# Fitting a nanobody to a helical site on a GntR family regulator

The target is a GntR family transcriptional regulator from Actinomycetes, and the chain used here may be only one domain of it. Proteins of this family are bacterial regulators that bind DNA.

Target sequence: MREALQRLQTDGWVDLRPAQGAFVHTPTEEEADQLLAVRSVLETYSAKLAAEHATASDVKMLRKLQKAGEEALVTANVERLVKANADLHAAVAAIGRNKVLSEMIGLVDRRVRWYYTPIARPRSRDSWNEHAELVTAIADGDVERAGEVMHRHAEQTRQTYHDRKTTEGSTQSD

The site combines helical residues (E52, A56, S57, V59, R63, T136, I138, A139, D140 and V143) with loop residues (A54, T55, G141 and D142). Much of it is small side chains, with acidic groups at E52, D140 and D142 and a basic one at R63.

The binder is a nanobody, numbered sequentially along the chain rather than by an antibody scheme.

Starting binder sequence: DVQLVESGGGLVQPGGSLRLSCAASESIGEFNPLAWYRQGPGEQRELVAVINAEGKPRYADSVKGRFTISRDNAKNMVYLLMSNLRPEDTAVYYCNRINSEPWGQGTQVTVSS

The predicted pose of the binder on its target:
């Protein structure tokens, strides 16, 4: 079917099966979940490092980025919300002073944007409330609180992604 | 290497007041946060009060309403105003950045009749 072939082409993955030939591998919901789970681990550590290393100037920068996100909420502009979210998370990673971690978060973030778009609006107010808690924890140098808030934030996003599918499909009973 | 030197300790009666000072050898403008700790005889060092770069304080429950932390970046000073002192406030008090070493000598506060 044309739609199936287009999906296989755009994903660019190949799955070889004996006697059946080559199949383009399509990313699954499991692969999306695995990506979001890795994001949760990386971002949690990133937040802890940021709380350890943030200077007065870093805190001022995070406050400005928080304000930009809150302004994007008022305008309800999806492109501004997505950009503001990416800018805040990138700034948190940069404050942590670990270039390898920042590069890994950057790679994950480019893939996560694809899965985040359908839930950007449902999450937006809650996300920016969580960001405010995070910025406060970083400003206070509260390493454990910063990790806890970021972990909850990342897991709430992951759960919202699942709920968009699970709510439609209902829980299967035995 | 920034040195943080505590002073202002002494002997006071219960209910009394005392102001501790922490002098930095260099600018503290980029420091975030700054804190007072205390260590009683045979006890572990515990966090007493924190002030972040925005001037927002946070306190241990045991000292809320009695102690006030402040910072003066222009003078490179951090202060702890202690009011309504109790014998259990007897300790060596230290000033430091969070997650930082080394520790200074501290300043002794003794609250007794």
């Amino acid at each position: 079917m044309r739609e199936a072939l287009q999906r296989l082409q755009t994903d660019g993955w190949v799955d070889l099966r004996p006697a059946q030939g080559a199949f383009v591998h399509t990313p699954t919901e499991e692969e999306a979940d695995q990506l979001l789970a890795v994001r949760s681990v990386l971002e949690t550590y990133s937040a802890k490092l940021a709380a350890e290393h943030a200077t007065a100037s870093d805190v001022k920068m995070l406050r400005k980025l928080q304000k930009a996100g809150e302004e994007a909420l008022v305008t309800a502009n999806v492109e501004r919300l997505v950009k503001a979210n990416a800018d805040l998370h990138a700034a948190v990673a940069a404050i942590g002073r670990n270039k390898v971690l920042s590069e890994m978060i950057g790679l994950v973030d480019r893939r996560v944007r694809w899965y985040y778009t359908p839930i950007a609006r449902p999450r937006s107010r809650d996300s920016w409330n969580e960001h405010a808690e995070l910025v406060t924890a970083i400003a206070d140098g509260d390493v454990e609180r910063a990790g806890e808030v970021m972990h909850r934030h990342a897991e709430q996003t992951r759960q919202t992604y699942h709920d968009r599918k699970t709510t439609e499909g209902s829980t299967q009973s035995d | 290497d920034v040195q943080l030197v505590e002073s202002g300790g002494g002997l006071v009666q219960p209910g009394g007041s005392l102001r501790l000072s922490c002098a930095a050898s260099e600018s503290i403008g980029e420091f975030n946060p700054l804190a007072w700790y205390r260590q009683g005889p045979g006890e572990q060092r515990e966090l007493v009060a924190v002030i972040n770069a925005e001037g927002k304080p946070r306190y241990a429950d045991s000292v809320k309403g009695r102690f006030t932390i402040s910072r003066d970046n222009a003078k490179n000073m951090v202060y702890l105003l202690m009011s309504n002192l109790r014998p259990e406030d007897t300790a060596v008090y230290y000033c430091n950045r969070i997650n930082s070493e080394p520790w200074g000598q501290g300043t002794q506060v003794t609250v007794s009749s």

In the starting model, binder E30 in CDR1 hydrogen-bonds with target T55, A56 and S57, and N32 with the backbone of A139, while P33 rests on D140 and G141. In CDR2, N52 hydrogen-bonds to D140, A53 sits against A56, and E54 lies on V59 and forms a salt bridge with R63.

Structures and binding effects alike are computed, not measured. Each design was compared with the best one so far, called the parent sequence, and replaced it only if it ranked higher.

## 1. E30R

The substitution E30R, in CDR1, came out far behind the parent sequence in the prediction. E30 had bonded through its side chain to T55, S57 and the backbone of A56 and S57, and through its own backbone to A56. With R30 the model found no reliable placement. The likely cost was replacing an acid, in a spot full of hydrogen bonds, with a longer, basic side chain.

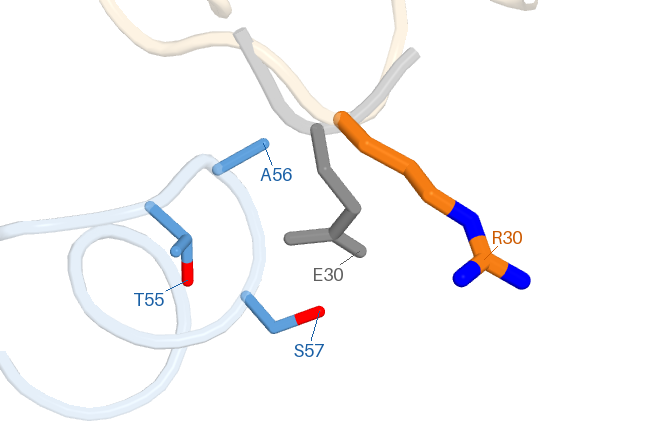
Close-up of E30R laid onto the earlier pose, near target T55, A56 and S57, with the old side chain gray, the new one orange and target residues blue. Throughout, dashed lines are the polar contacts of just the one model drawn; some don't hold up in repeat predictions, and the text doesn't count them.

## 2. A53T

In CDR2, A53T was far inferior by the score. A53 had rested against target A56, one small side chain on another. No dependable pose emerged for T53, so its contacts cannot be read. Threonine is bulkier and more polar, and the added size may not have fitted.

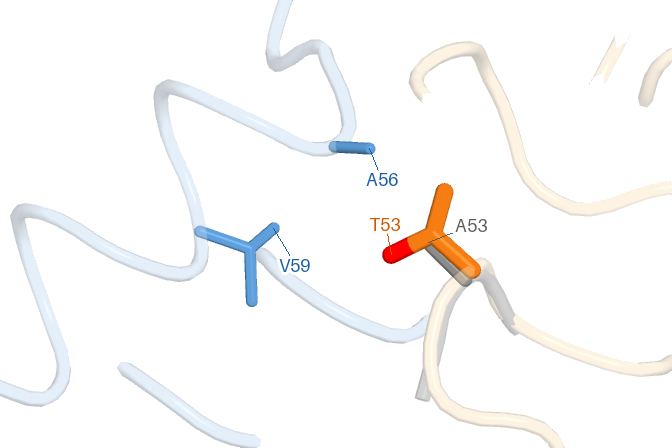
Close-up of A53T laid onto the earlier pose, near target A56 and V59.

## 3. N99L

Computed binding went down sharply with N99L, a CDR3 substitution. N99 had made only light contact with target E52, G141 and V143, and L99 gave no pose to trust. Leucine brings bulk but no polarity, which may suit poorly a spot bordered by the acid E52.

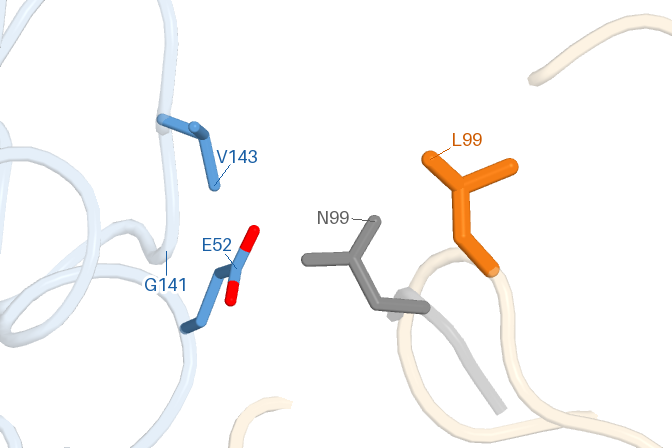
Close-up of N99L laid onto the earlier pose, near target E52, G141 and V143.

## 4. V50K/N99I

The design V50K/N99I, joining a CDR2 and a CDR3 substitution, had much lower predicted affinity than the parent sequence. V50 had grazed D140, and N99 had lightly touched E52, G141 and V143. Neither K50 nor I99 was placed with confidence. Isoleucine, like leucine, lacks asparagine's polarity, but the pair was tested together, so the loss cannot be divided.

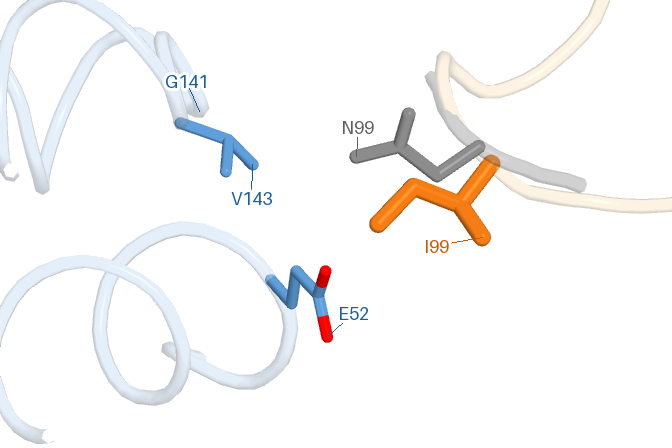
Close-up of N99I laid onto the earlier pose, near target E52, G141 and V143.

## 5. N32I/E54S

With N32I in CDR1 and E54S in CDR2, the design ranked far below the parent sequence. N32 had hydrogen-bonded to the backbone of A139, and E54 had paired with R63 while lying on V59. The model of the double variant was too uncertain to show what replaced them. Isoleucine's side chain cannot hydrogen-bond and serine has no charge to offer R63, so either change could have hurt.

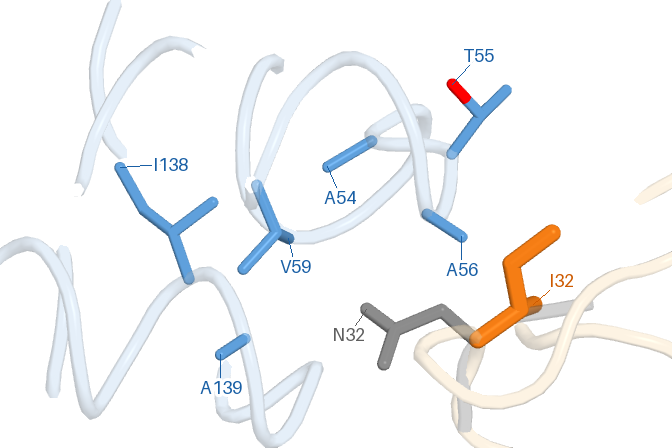
Close-up of N32I near target A54, T55, A56, V59, I138 and A139.

## 6. N99H

The CDR3 substitution N99H was superior by the score. Where N99 had only brushed E52, G141 and V143, H99 lay firmly against E52 and V143 and hydrogen-bonded to the backbone of G141. Histidine probably helped by being both larger and polar, filling space without giving up hydrogen bonding. N99H was carried forward in the new parent sequence.

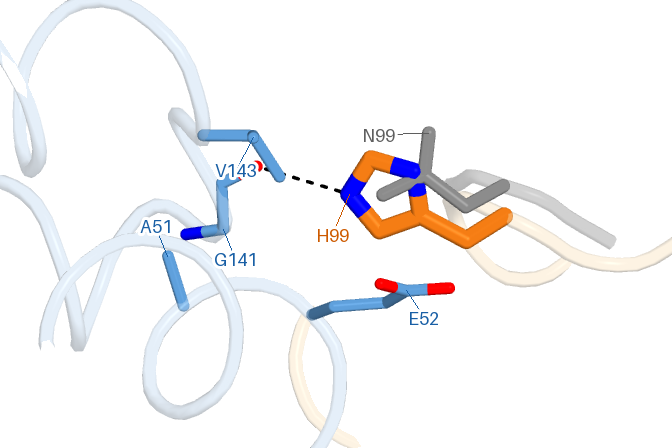
Close-up of N99H near target A51, E52, G141 and V143.

## 7. E30R/I98P

Next came E30R/I98P, in CDR1 and CDR3, built on the parent with H99; it fell far behind in the prediction. E30 still held its bonds to T55, A56 and S57, whereas I98 had only skimmed G141. No trustworthy pose was returned. Loss of the acid at position 30 is a plausible cause, but proline can also disturb a loop, and this design does not separate the two.

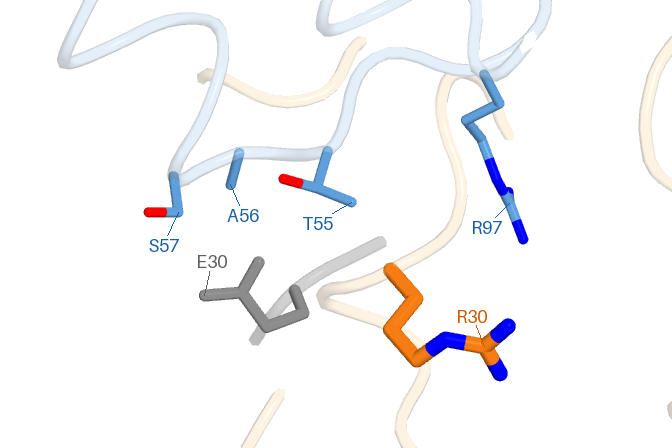
Close-up of E30R near target T55, A56, S57 and R97.

## 8. E30R

Tested alone on the H99 parent, E30R again gave a far lower computed ranking. The contacts at stake were the same: side-chain bonds to T55 and S57, and a backbone pairing with A56. R30 had no settled position. The proline was therefore not needed for a large loss, though its own effect remains unknown. Here too, the swap of acid for base is the likeliest reason.

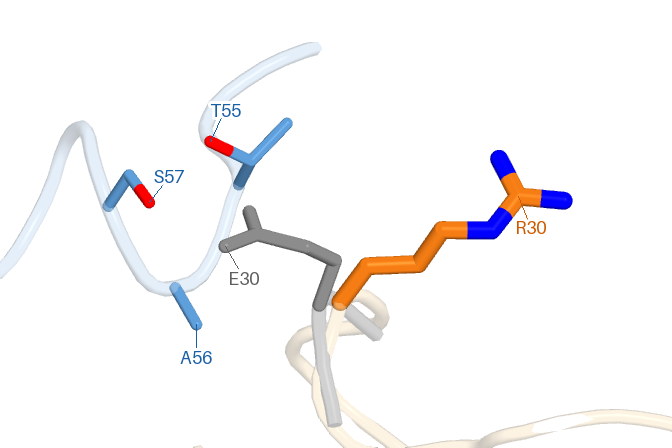
Close-up of E30R laid onto the earlier pose, near target T55, A56 and S57.

## 9. E54Y

Predicted affinity was much lower for E54Y, in CDR2. E54 had covered V59 and formed a salt bridge with R63; the model gave Y54 no dependable place. Tyrosine could in principle cover a nonpolar residue, but it carries no charge to pair with R63, which probably mattered more.

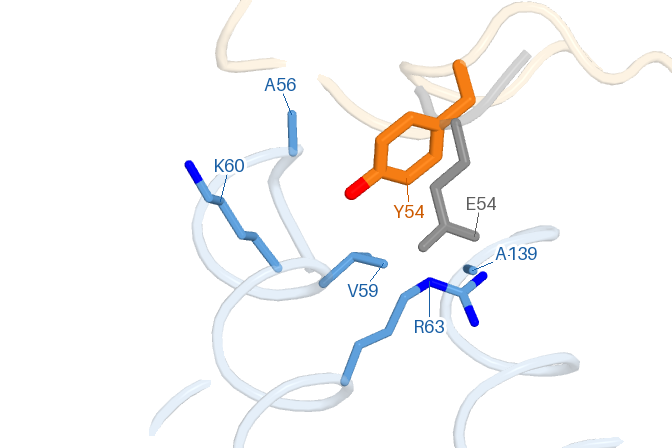
Close-up of E54Y near target A56, V59, K60, R63 and A139.

## 10. G29S

G29S, in CDR1, came out ahead of the parent sequence in the prediction. The contacts do not explain why: S29 skimmed A56 just as G29 had, and P33 even lost its packing on D140. Serine generally makes a chain less flexible than glycine does, which may have steadied the loop, but that is a guess. The parent sequence now carried G29S and N99H.

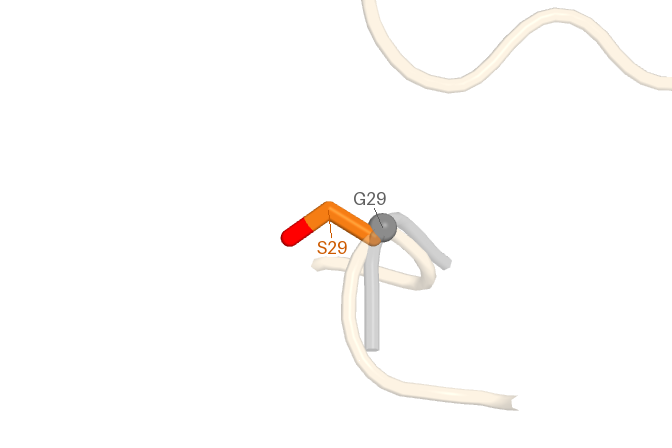
Close-up of G29S, with no target residue close enough to be drawn.

## 11. A53T

On this newer parent, A53T was inferior by the score, a plain loss. This time the pose could be read: T53 still rested on A56, as A53 had, but N32 lost its hydrogen bond to the backbone of I138. The extra bulk may have nudged the neighboring contact out of place.

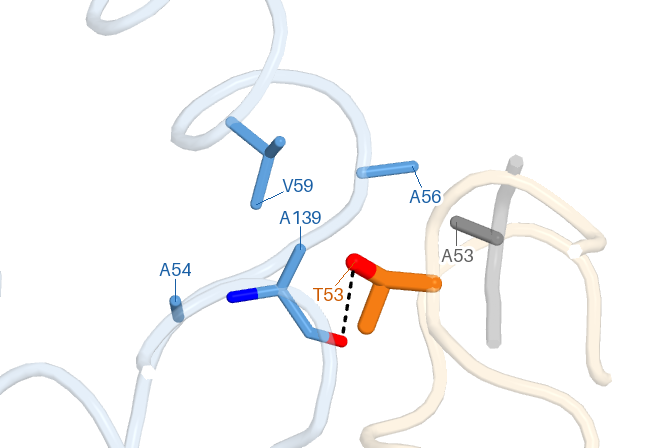
Close-up of A53T near target A54, A56, V59 and A139.

## 12. R58S

Computed binding dropped steeply with R58S, in CDR2. R58 had hydrogen-bonded to the backbone of D140, while S58 made no lasting contact with the target. N32 also lost its bond to the backbone of I138. Serine is much shorter and uncharged, so it probably could not reach what arginine had held.

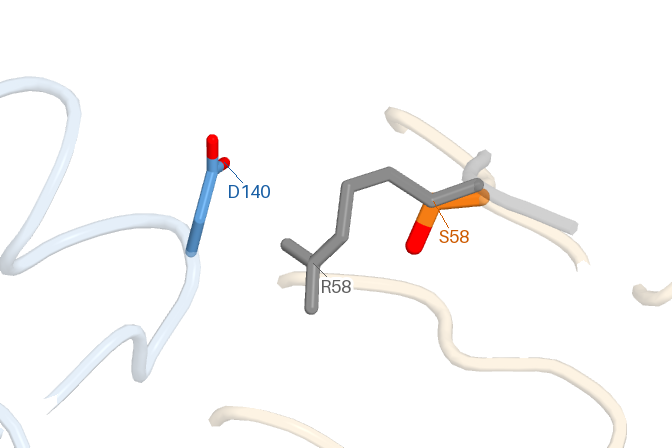
Close-up of R58S near target D140.

## 13. E54R

The CDR2 substitution E54R ranked far below the parent sequence. It set a basic side chain where E54 had bridged to the basic R63 and lain on V59. The resulting model was not reliable enough to read. Repulsion between like charges is the simplest explanation.

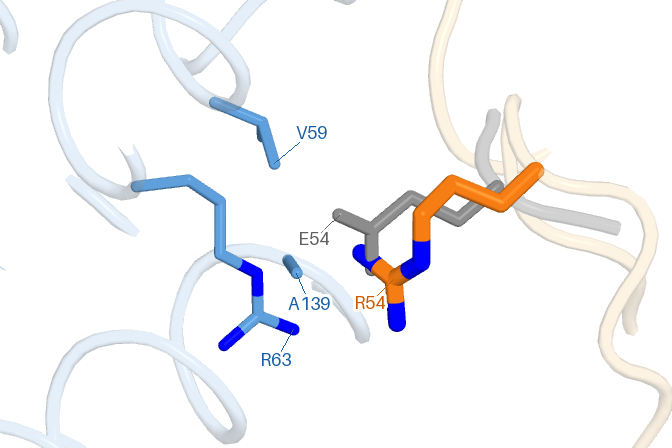
Close-up of E54R laid onto the earlier pose, near target V59, R63 and A139.

## 14. E30D/K56W

E30D/K56W, pairing a CDR1 with a CDR2 substitution, was far behind in the prediction. E30 had bonded to T55, A56 and S57, and K56 had formed a salt bridge with D140. Neither new residue was confidently placed. Aspartate keeps the charge but is shorter, and tryptophan has no charge for D140; which of these did the damage is unresolved.

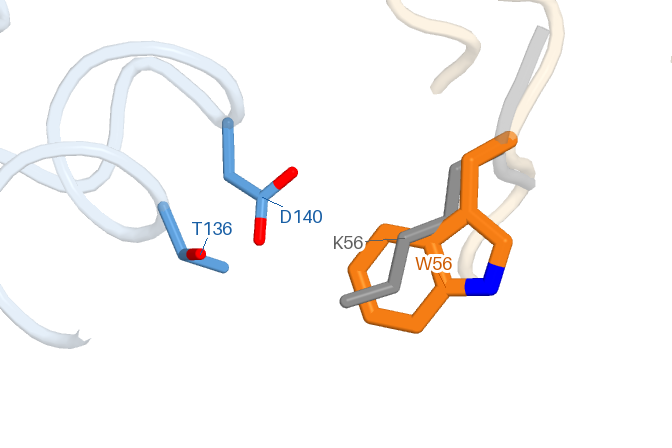
Close-up of K56W laid onto the earlier pose, near target T136 and D140.

## 15. N32Y/A53V

N32Y/A53V, in CDR1 and CDR2, had lower predicted affinity than the parent sequence. The binder shifted. V53 gained contact with T55, A56, V59 and A139, but Y32 lost N32's packing on T55 and its bonds to the backbone of I138 and A139. E30 also gave up bonds to T55, A56 and the backbone of S57. More nonpolar contact apparently did not repay those lost hydrogen bonds, though the two substitutions cannot be judged separately.

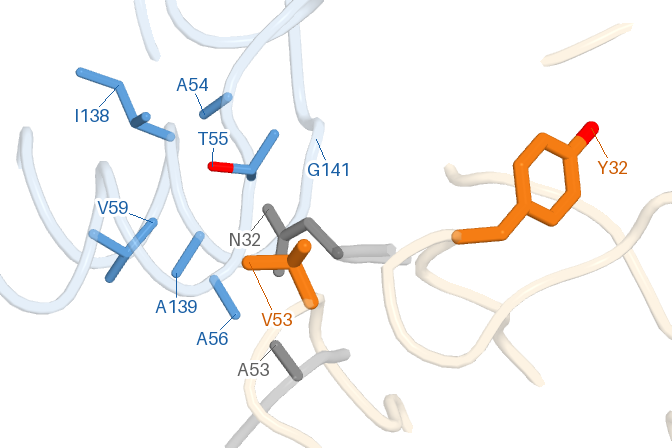
Close-up of N32Y and A53V near target A54, T55, A56, V59, I138, A139 and G141.

## 16. P33A/S100H

The last design, P33A/S100H, in CDR1 and CDR3, was superior by the score. A33 still touched D140 and G141 lightly, and position 100 had no steady contact before or after. Elsewhere, N52 exchanged its bond to D140 for one to the backbone of A139, and R58 gained contact with D142, while E30 lost its bond to T55 and E54 its packing on V59. The smaller A33 may have let the loop resettle, but the credit cannot be assigned. Both substitutions were kept.

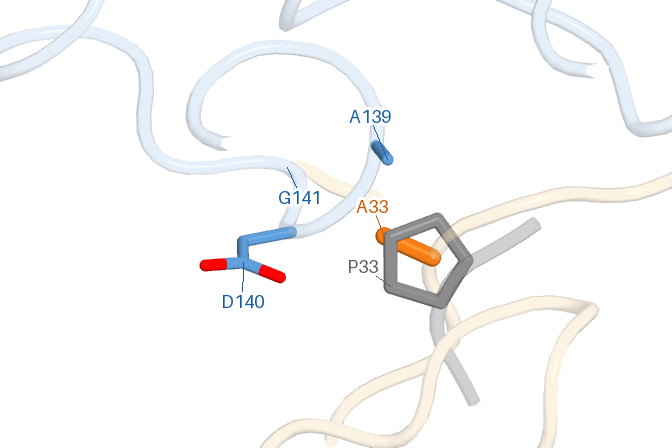
Close-up of P33A near target A139, D140 and G141.

## The final design

The best design carries G29S, P33A, N99H and S100H, and its predicted binding ranks far above the start. Confidence in its modelled interface is moderate.

Final binder sequence: DVQLVESGGGLVQPGGSLRLSCAASESISEFNALAWYRQGPGEQRELVAVINAEGKPRYADSVKGRFTISRDNAKNMVYLLMSNLRPEDTAVYYCNRIHHEPWGQGTQVTVSS

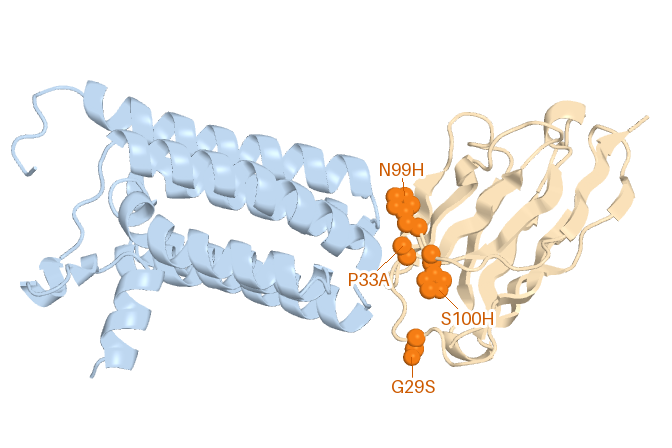
The whole final complex, with the target pale blue, the binder pale orange and the side chains that differ from the start shown as orange spheres.

## What this target wants from a binder

The predictions favor a polar, charge-matched interface. Position 30 should stay glutamate, facing A56 and S57: arginine failed there alone, while aspartate was tried only alongside another change. Position 54 needs an acid for R63, since tyrosine and arginine each failed alone and serine failed in a pair.

Facing D140, K56 supplies a matching charge, though its replacement was tested only in company. R58 should keep its long, basic side chain, which in the final model reaches the backbone of D140 and G141 and lies on D142. Asparagine at 32 bonds to the backbone of I138 and A139; isoleucine and tyrosine both accompanied losses, but never alone.

Position 53 calls for something as small as alanine against A56, as threonine lost ground twice. Position 99 favors histidine, polar and large enough to lie on E52 and V143, over leucine and probably isoleucine. The gains with G29S and with P33A/S100H are worth keeping, but their contacts offer no firm rule. Above all, the predictions advise against reversing charges at 30 or 54, or trading hydrogen bonds for nonpolar bulk.